Client: What surface does the binder cover on this target, a polymerase beta nucleotidyltransferase domain-containing protein from Burkholderiales?

The target sequence is: MRYGLSSQVIEQLRTVFSKYPTIEVVYLFGSRASGHFKDGSDIDLAVVASAMTESNFNSLWNEIDALPLVFKVDCIHFEKLENEALKKNILKNGVQFYPA

The starting minibinder is: NSLFEPSKNPLIRQAQRRARNLVAKVRKHGLPDDLVDRIEATVDDLRRHAEEDNSYDAQKAAGRILWDIKLEIKRRAAQ

Computed backbone of the complex, before any changes:
């Protein structure tokens, strides 16, 4: 069990990401990446994909949202963030979630 | 309608899409409009706060509210 998540949850998420070849890397950030999480903590994911269109990102998000997970998944498109402090934190402290 | 109004903020556009998906689910299950009202109010609040200072914090708060509404839709649809 990694990041407080079962292998099934990890595999479900990674399977969705594998459908999108423009994804360069996905970082897990927030409480699960820092180790300061509770059982019900959010899954915070930053998708690094400079060539991904907004339409493709929306499709990705819809597939994630359709997964039968009991956890809230916050999936953001890294290059579209305007908050530079958040971007620096993700790069510094994030854990590579995808590819495995 | 605030769920369809264009925004330059990609986090607001993401929340609007979540909200539209939730409204579609409410309608699909024939549930009362009280949930639609809450969804629309959540996006309205987000747009106001995002104009002020910190759209990420506002997006996270709205995201939590929309997630709770999603769970409520699921509970009502299962009854």
């Amino acid at each position: 069990m990694r990041y407080g998540l079962s292998s099934q949850v990890i595999e479900q998420l990674r399977t969705v990401f594998s459908k999108y070849p423009t994804i360069e890397v996905v970082y897990l950030f927030g409480s699960r990446a820092s180790g300061h999480f509770k059982d019900g903590s959010d899954i915070d994911l930053a998708v690094v994909a400079s060539a991904m269109t907004e339409s493709n990102f929306n499709s990705l998000w819809n597939e994630i949202d359709a997964l039968p997970l009991v956890f809230k998944v916050d999936c953001i498109h890294f290059e579209k963030l305007e908050n530079e402090a958040l971007k620096k934190n993700i790069l510094k402290n994030g854990v590579q979630f995808y590819p495995a | 309608n605030s769920l369809f109004e264009p925004s330059k903020n990609p986090l607001i556009r993401q929340a609007q899409r979540r909200a539209r998906n939730l409204v579609a689910k409410v309608r699909k299950h024939g549930l009362p409009d009280d949930l639609v009202d809450r969804i629309e109010a959540t996006v309205d609040d987000l747009r106001r706060h995002a104009e002020e200072d910190n759209s990420y914090d506002a997006q996270k708060a709205a995201g939590r509210i929309l997630w709770d509404i999603k769970l409520e839709i699921k509970r009502r649809a299962a009854q």

Consultant: The binder's first helix lies mainly along the target helix bearing Glu54, Asn58, Trp61 and Asn62. Its third helix reaches an acidic cluster formed by the target's Asp42, Asp44 and Asp74, and a loop carrying Val70, Phe71 and Lys72. All structures and effects discussed here are computed, and none is measured.

Client: What does S55R do in the binder's third helix?

Consultant: It ranks about level with the start. Neither serine nor the longer arginine makes steady contact with the target, so the added charge has no partner. The starting design remains the running best.

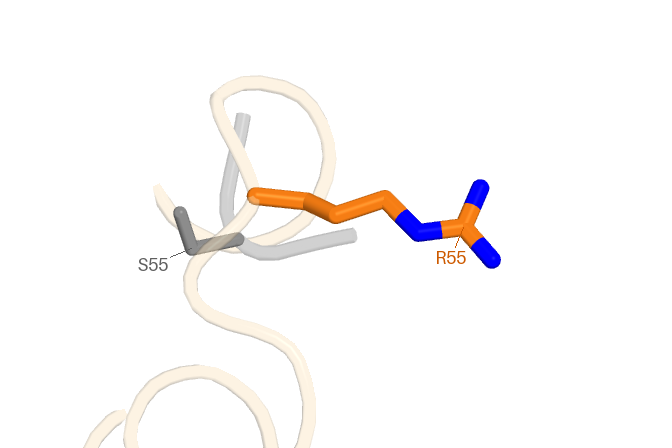
S55R, with no target residue near enough to draw; close-ups show the old side chain in gray, the new one in orange and target residues in blue. Dashes in these pictures mark polar contacts in a single prediction; a bond that most other predictions lack is treated as absent in the text.

Client: And W67D, farther along that helix?

Consultant: That is predicted to bind far worse. The binder's Trp67 rests against the target's Val70, Phe71 and Lys72, whereas the aspartate variant has no reliable placement. A small, charged group probably cannot replace a broad ring on this largely nonpolar patch, so tryptophan stays.

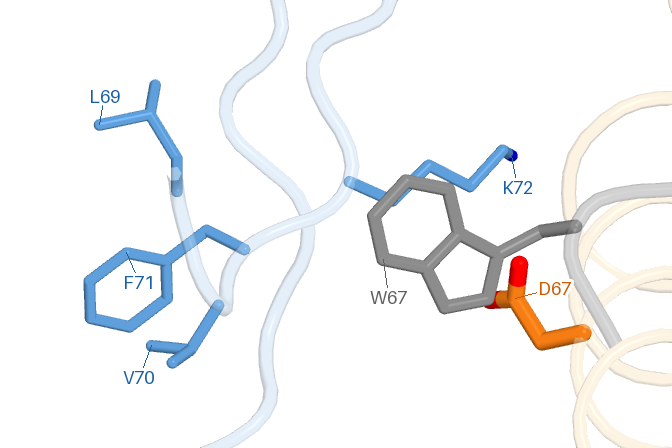
W67D beside the target's Leu69, Val70, Phe71 and Lys72.

Client: How does R17M fare in the first helix?

Consultant: It comes out ahead in the prediction and becomes the running best. The binder's Arg17 lies against the target's Asn58 and hydrogen-bonds to it. Methionine gives up the bond but keeps the packing and extends it to the target's Trp61. A flexible, nonpolar chain plausibly suits that aromatic neighbor.

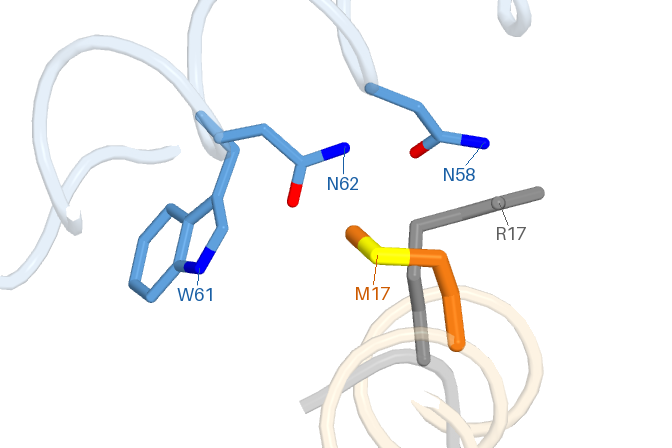
R17M with the target's Asn58, Trp61 and Asn62.

Client: What about S55R with Met17 in place?

Consultant: This time it is computed to be favorable, and the running best takes it on. Where the binder's Ser55 only grazes the target's Glu82, arginine forms a salt bridge. The binder's Asn9 also gains a hydrogen bond to that glutamate, and its Glu52 settles against it despite their like charges. The mutation's value apparently depends on whether the surrounding design brings a partner within reach.

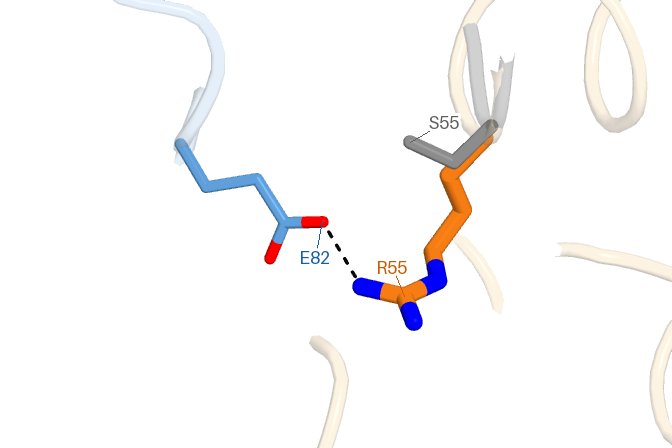
S55R next to the target's Glu82.

Client: What happens with K60V?

Consultant: The candidate ranks far lower, and Lys60 is retained. This binder lysine forms salt bridges with the target's Asp42, Asp44 and Asp74, though the target's positive Lys72 is also close. Valine has neither the reach nor the charge for that acidic cluster, which may be why no dependable binding arrangement emerges.

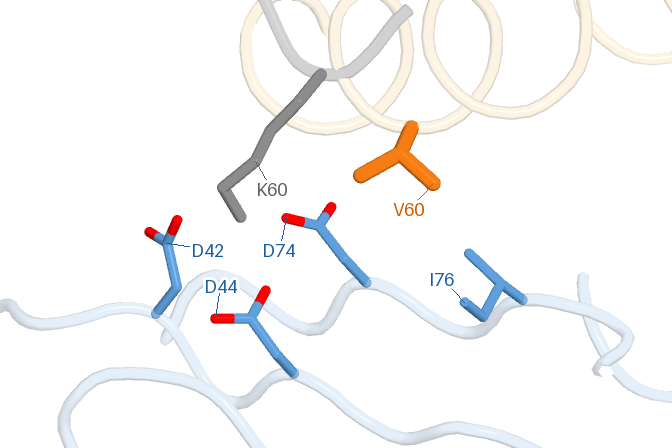
K60V with the target's Asp42, Asp44, Asp74 and Ile76.

Client: How does W67E compare with the running best?

Consultant: It is predicted to diminish binding sharply and is not kept. In the running best, the binder's Trp67 covers the target's Phe71 and Lys72; with glutamate, the complex is uncertain. An acid might seem a match for that lysine, but both acids fare badly, suggesting that the ring's surface matters more.

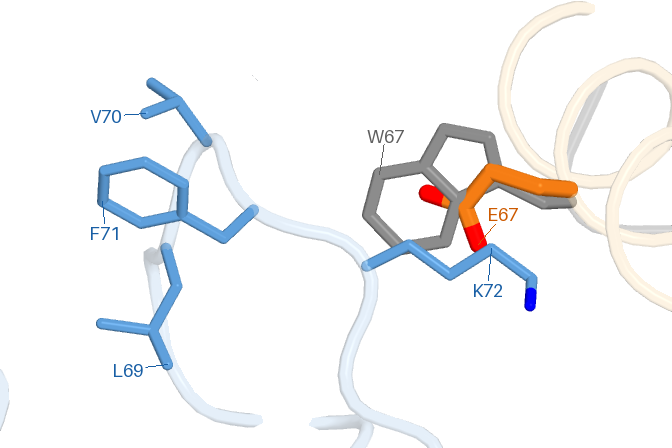
W67E near the target's Leu69, Val70, Phe71 and Lys72.

Client: What of R13V+M17D+N21H, all in the first helix?

Consultant: Together they fall far behind in the prediction and are dropped. Beforehand, the binder's Arg13 pairs with the target's Glu54, its Met17 lies on the target's Asn58 and Trp61, and its Asn21 hydrogen-bonds to the target's Asn62. The candidate cannot be placed with confidence. Lost charge pairing and an acid beside an aromatic ring are plausible costs, but their effects cannot be separated.

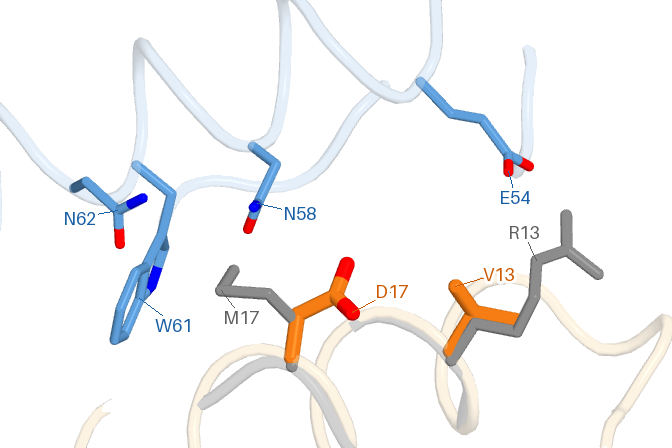
M17D and R13V facing the target's Glu54, Asn58, Trp61 and Asn62.

Client: K70R keeps the positive charge. How does it do?

Consultant: It is computed to be strongly unfavorable, so lysine stays. The binder's Lys70 forms a salt bridge with the target's Asp65 and a hydrogen bond to its backbone. Arginine keeps both, packs against that aspartate and also bonds to the target's Leu67 backbone. Elsewhere, contacts come and go, with the binder's Tyr56 leaving the target's Ile76. These changes do not clearly explain so large a drop.

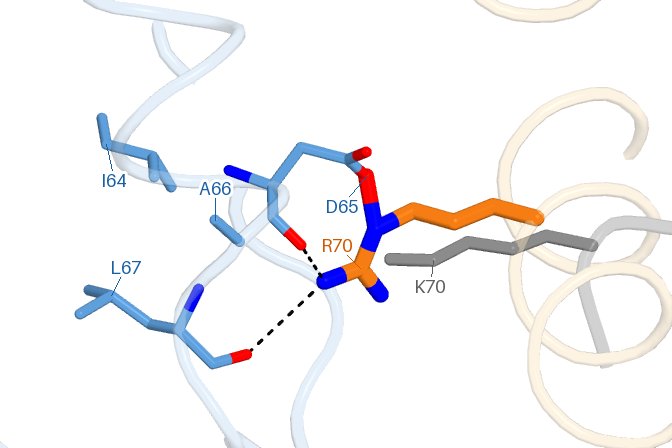
K70R with the target's Ile64, Asp65, Ala66 and Leu67.

Client: What is the outcome for F4Y+Q14L+E52P?

Consultant: This candidate is predicted to bind far better, and the whole set enters the running best. The binder's Gln14 hydrogen-bonds to the target's Cys75 backbone, while leucine instead nestles against the target's Phe57 and Trp61. In a binder loop, Pro52 only brushes the target's Glu82, removing the like-charge contact made by Glu52. Binder position 4 has no steady contact either way.

The binder's Met17 also gains packing on the target's Asn62, and its Arg55 on the target's Glu82. Nonpolar packing and relief of repulsion could both help, but no single mutation can take the credit.

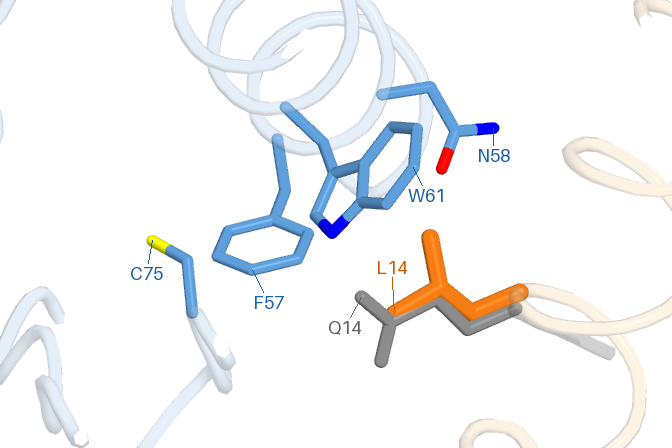
Q14L among the target's Phe57, Asn58, Trp61 and Cys75.

Client: How about Q59E in the third helix?

Consultant: It ranks much lower and is set aside. The binder's Gln59 has only a glancing contact with the target's Ile76, but glutamate puts a negative charge near the target's Asp74. The binder shifts, its Arg13 and Arg55 losing their packing on the target's Glu54 and Glu82, respectively. Repulsion is a likely cause, even from a position that previously did little.

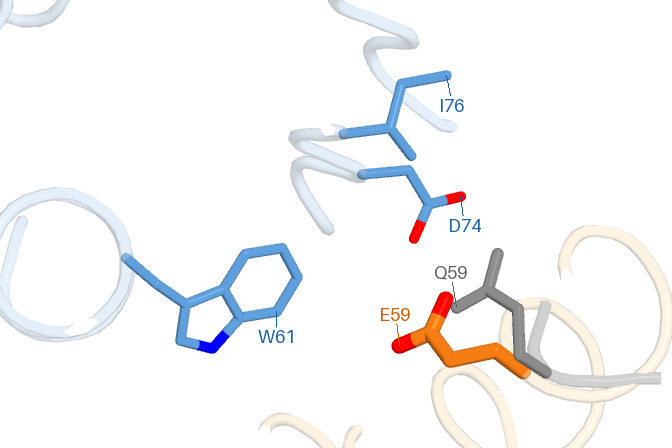
Q59E with the target's Trp61, Asp74 and Ile76.

Client: Where does N21D+R55F+Y56R land?

Consultant: Far behind in the prediction, leaving the running best as it is. The mutations replace the binder's Asn21, bonded to the target's Asn62; its Arg55, paired with the target's Glu82; and its Tyr56, seated on the target's Phe29, Ile76 and Leu86. No trustworthy complex results. Arginine seems ill suited to that nonpolar patch, though any of the mutations could contribute.

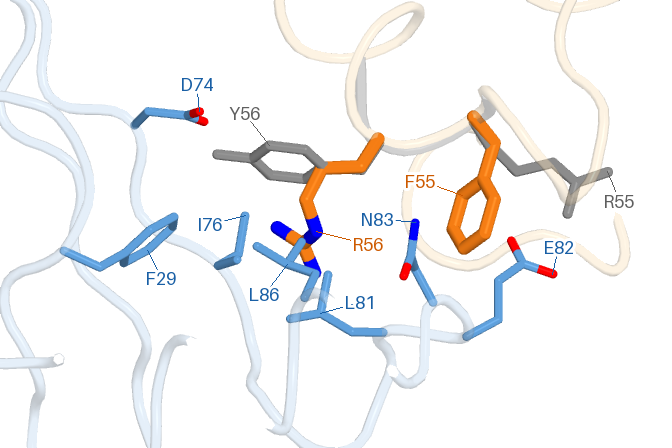
Y56R and R55F, laid onto the earlier design's pose, with the target's Phe29, Asp74, Ile76, Leu81, Glu82, Asn83 and Leu86.

Client: What does L14R do?

Consultant: It is predicted to bind worse, so the binder keeps Leu14. Arginine still lies against the target's Phe57 and Trp61, and adds a salt bridge to Glu54 and a hydrogen bond to Asn58 there. Other polar contacts appear, but the binder's Arg13, Met17 and Arg55 each lose some packing. Perhaps compact leucine lets its neighbors fit better; extra polar bonds do not guarantee a gain.

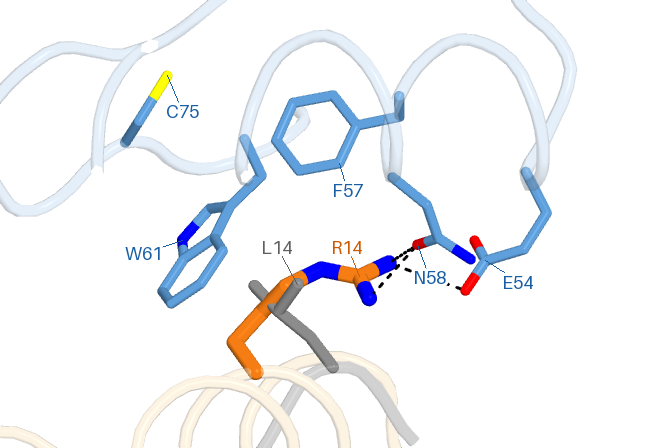
L14R amid the target's Glu54, Phe57, Asn58, Trp61 and Cys75.

Client: And the combination K25Q+R55K+G63R?

Consultant: It is computed to be highly unfavorable and is not adopted. Binder position 25 has no steady contact before or after, and Lys55 loses the hold that arginine has on the target's Glu82. The binder's Gly63 scarcely meets the target's Lys72; arginine there pairs with the target's Asp74 but brings like charge near that lysine. The binder's Asn9 also loses its hydrogen bond. Repulsion and lost contacts may share the blame.

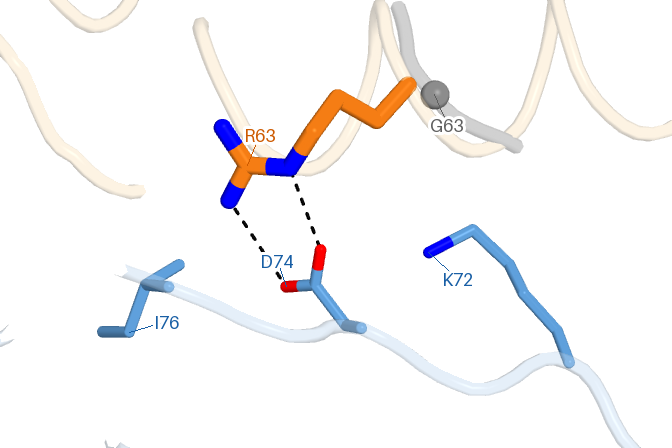
G63R beside the target's Lys72, Asp74 and Ile76.

Client: What comes of L11K+P52V+Q59E?

Consultant: The candidate ranks far lower, with no convincing placement, and is discarded. The original binder residues make only light contact: Leu11 with the target's Lys80 and Leu81, Pro52 with its Glu82, and Gln59 with its Ile76. Q59E is strongly unfavorable alone and may account for this, so little can be concluded about the other mutations.

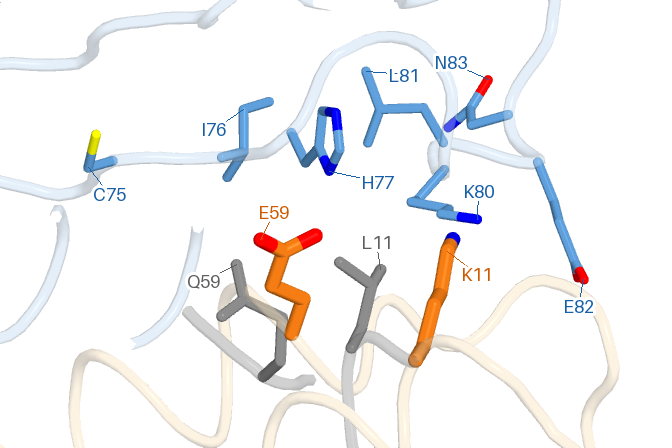
Q59E and L11K with the target's Cys75, Ile76, His77, Lys80, Leu81, Glu82 and Asn83.

Client: How does R64Y turn out?

Consultant: It is predicted to diminish binding greatly, and arginine remains. The binder's Arg64 forms a salt bridge with the target's Asp42 and leans on the target's Lys72. With tyrosine, the binding arrangement is unresolved. A ring could offer packing but no positive charge, which this edge of the acidic cluster appears to need.

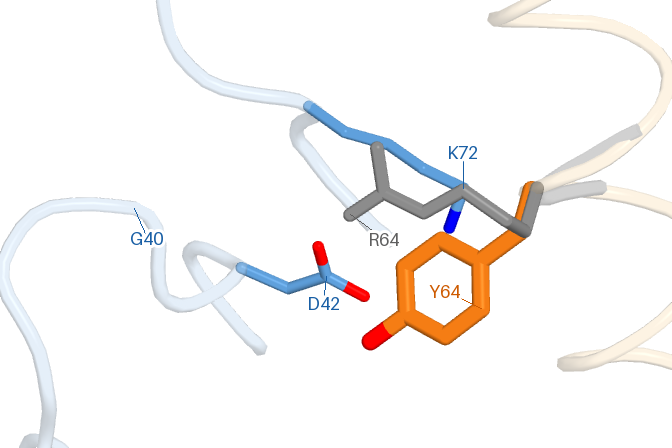
R64Y, laid onto the earlier design's pose, with the target's Gly40, Asp42 and Lys72.

Client: And R13Y, the same substitution in the first helix?

Consultant: It comes out behind in the prediction, so Arg13 stays too. That binder arginine lies along the target's Glu54 and forms a salt bridge with it, whereas tyrosine rests on the target's Asn58. The binder's Arg18 and Asn21 gain polar contacts, while its Met17, Arg55 and Arg64 lose some packing. The gains apparently fail to offset those losses and the missing charge pair.

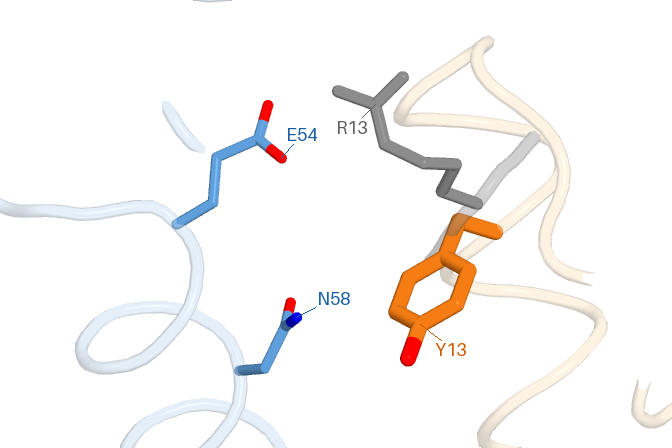
R13Y with the target's Glu54 and Asn58.

Client: What if R55S restores the original serine?

Consultant: That ranks lower, and the running best keeps arginine. Serine loses both the packing and the salt bridge with the target's Glu82, although the backbone of the binder's Asp53 gains a hydrogen bond to the target's Asn83. This single mutation supports the inference that the binder's Arg55 helps when it can reach the glutamate.

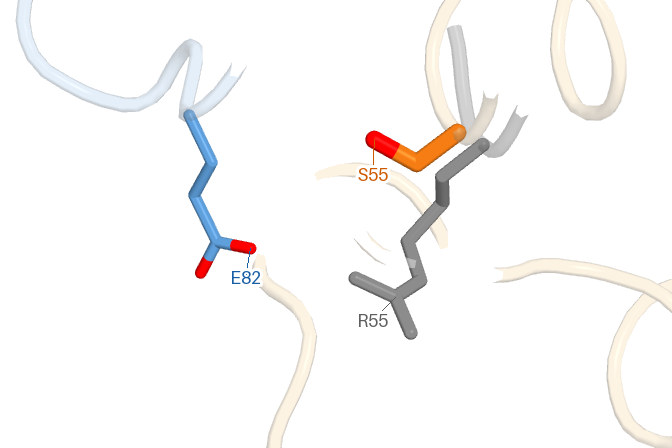
R55S near the target's Glu82.

Client: How does P10E+D53L+R55E fare?

Consultant: It is predicted to bind much worse and is not carried forward. The binder shifts, and its Glu10 meets the target's Leu81, Glu82 and Asn83, with hydrogen bonds to the backbone there, in place of proline's contact with the target's Lys80. The binder's Leu53 and Glu55 have no steady contacts, giving up a light touch on the target's Asn83 and the salt bridge with its Glu82. Added negative charge near that glutamate may hurt, but no mutation is isolated.

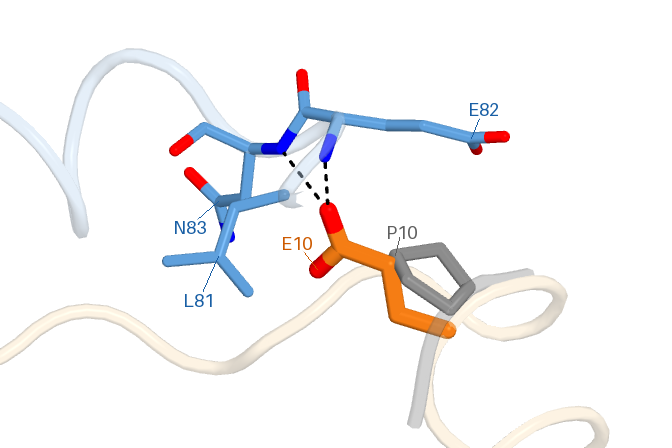
P10E with the target's Leu81, Glu82 and Asn83, the old binder laid onto the new pose.

Client: What is the effect of Y56M?

Consultant: It is computed to be very unfavorable, so tyrosine is kept. The binder's Tyr56 spans the target's Phe29, Ile76 and Leu86, while the methionine variant gives no credible complex. Being nonpolar seems insufficient here; the patch probably favors a broad, rigid ring.

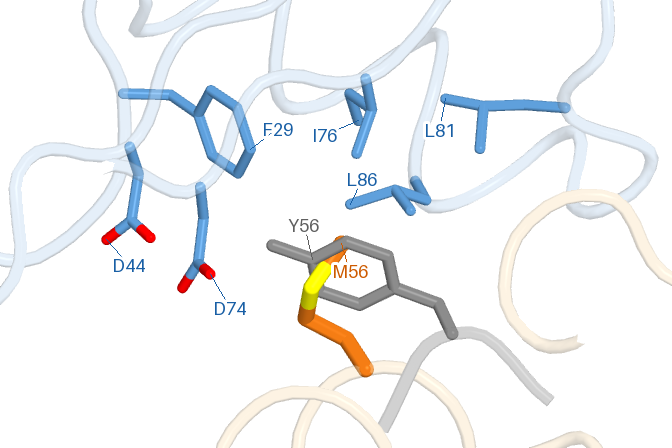
Y56M with the target's Phe29, Asp44, Asp74, Ile76, Leu81 and Leu86.

Client: Which design is best overall?

Consultant: The one carrying F4Y+Q14L+R17M+E52P+S55R. It is predicted to bind far better than the start, and its modelled interface is confident.

Its sequence is: NSLYEPSKNPLIRLAQMRARNLVAKVRKHGLPDDLVDRIEATVDDLRRHAEPDNRYDAQKAAGRILWDIKLEIKRRAAQ

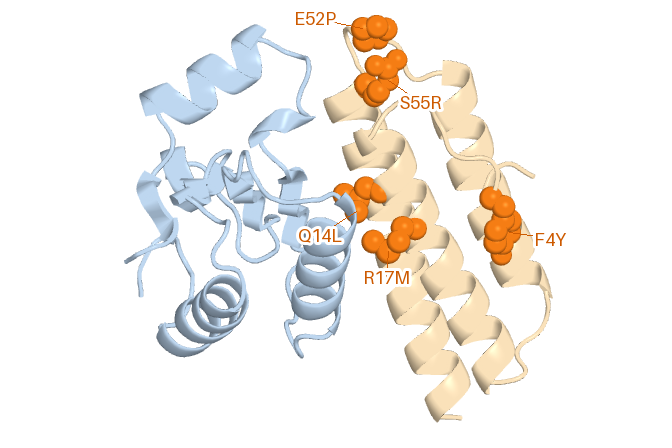
The whole final complex, with the target in pale blue, the binder in pale orange and side chains that differ from the start as orange spheres.

Client: So what does this target want from a binder?

Consultant: The predictions favor nonpolar packing flanked by well-placed positive charges. In the binder's first helix, they favor Leu14 against the target's Phe57 and Trp61, with Met17 alongside. In the third, they favor aromatic rings: Tyr56 on the target's Phe29, Ile76 and Leu86, and Trp67 on its Val70, Phe71 and Lys72.

For charge, they favor the binder's Lys60 and Arg64 at the aspartate cluster, its Arg13 at the target's Glu54, and its Arg55 at the target's Glu82. Opposite the target's Asp65, they prefer lysine to arginine at binder position 70, for unclear reasons. The binder's Tyr4 and Pro52 belong to a favorable combination, but their separate worth is unknown.

The predictions argue against glutamate at binder position 59, acids at 67, methionine at 56, arginine at 14, and removing the positive charges that pair with the target's acidic residues.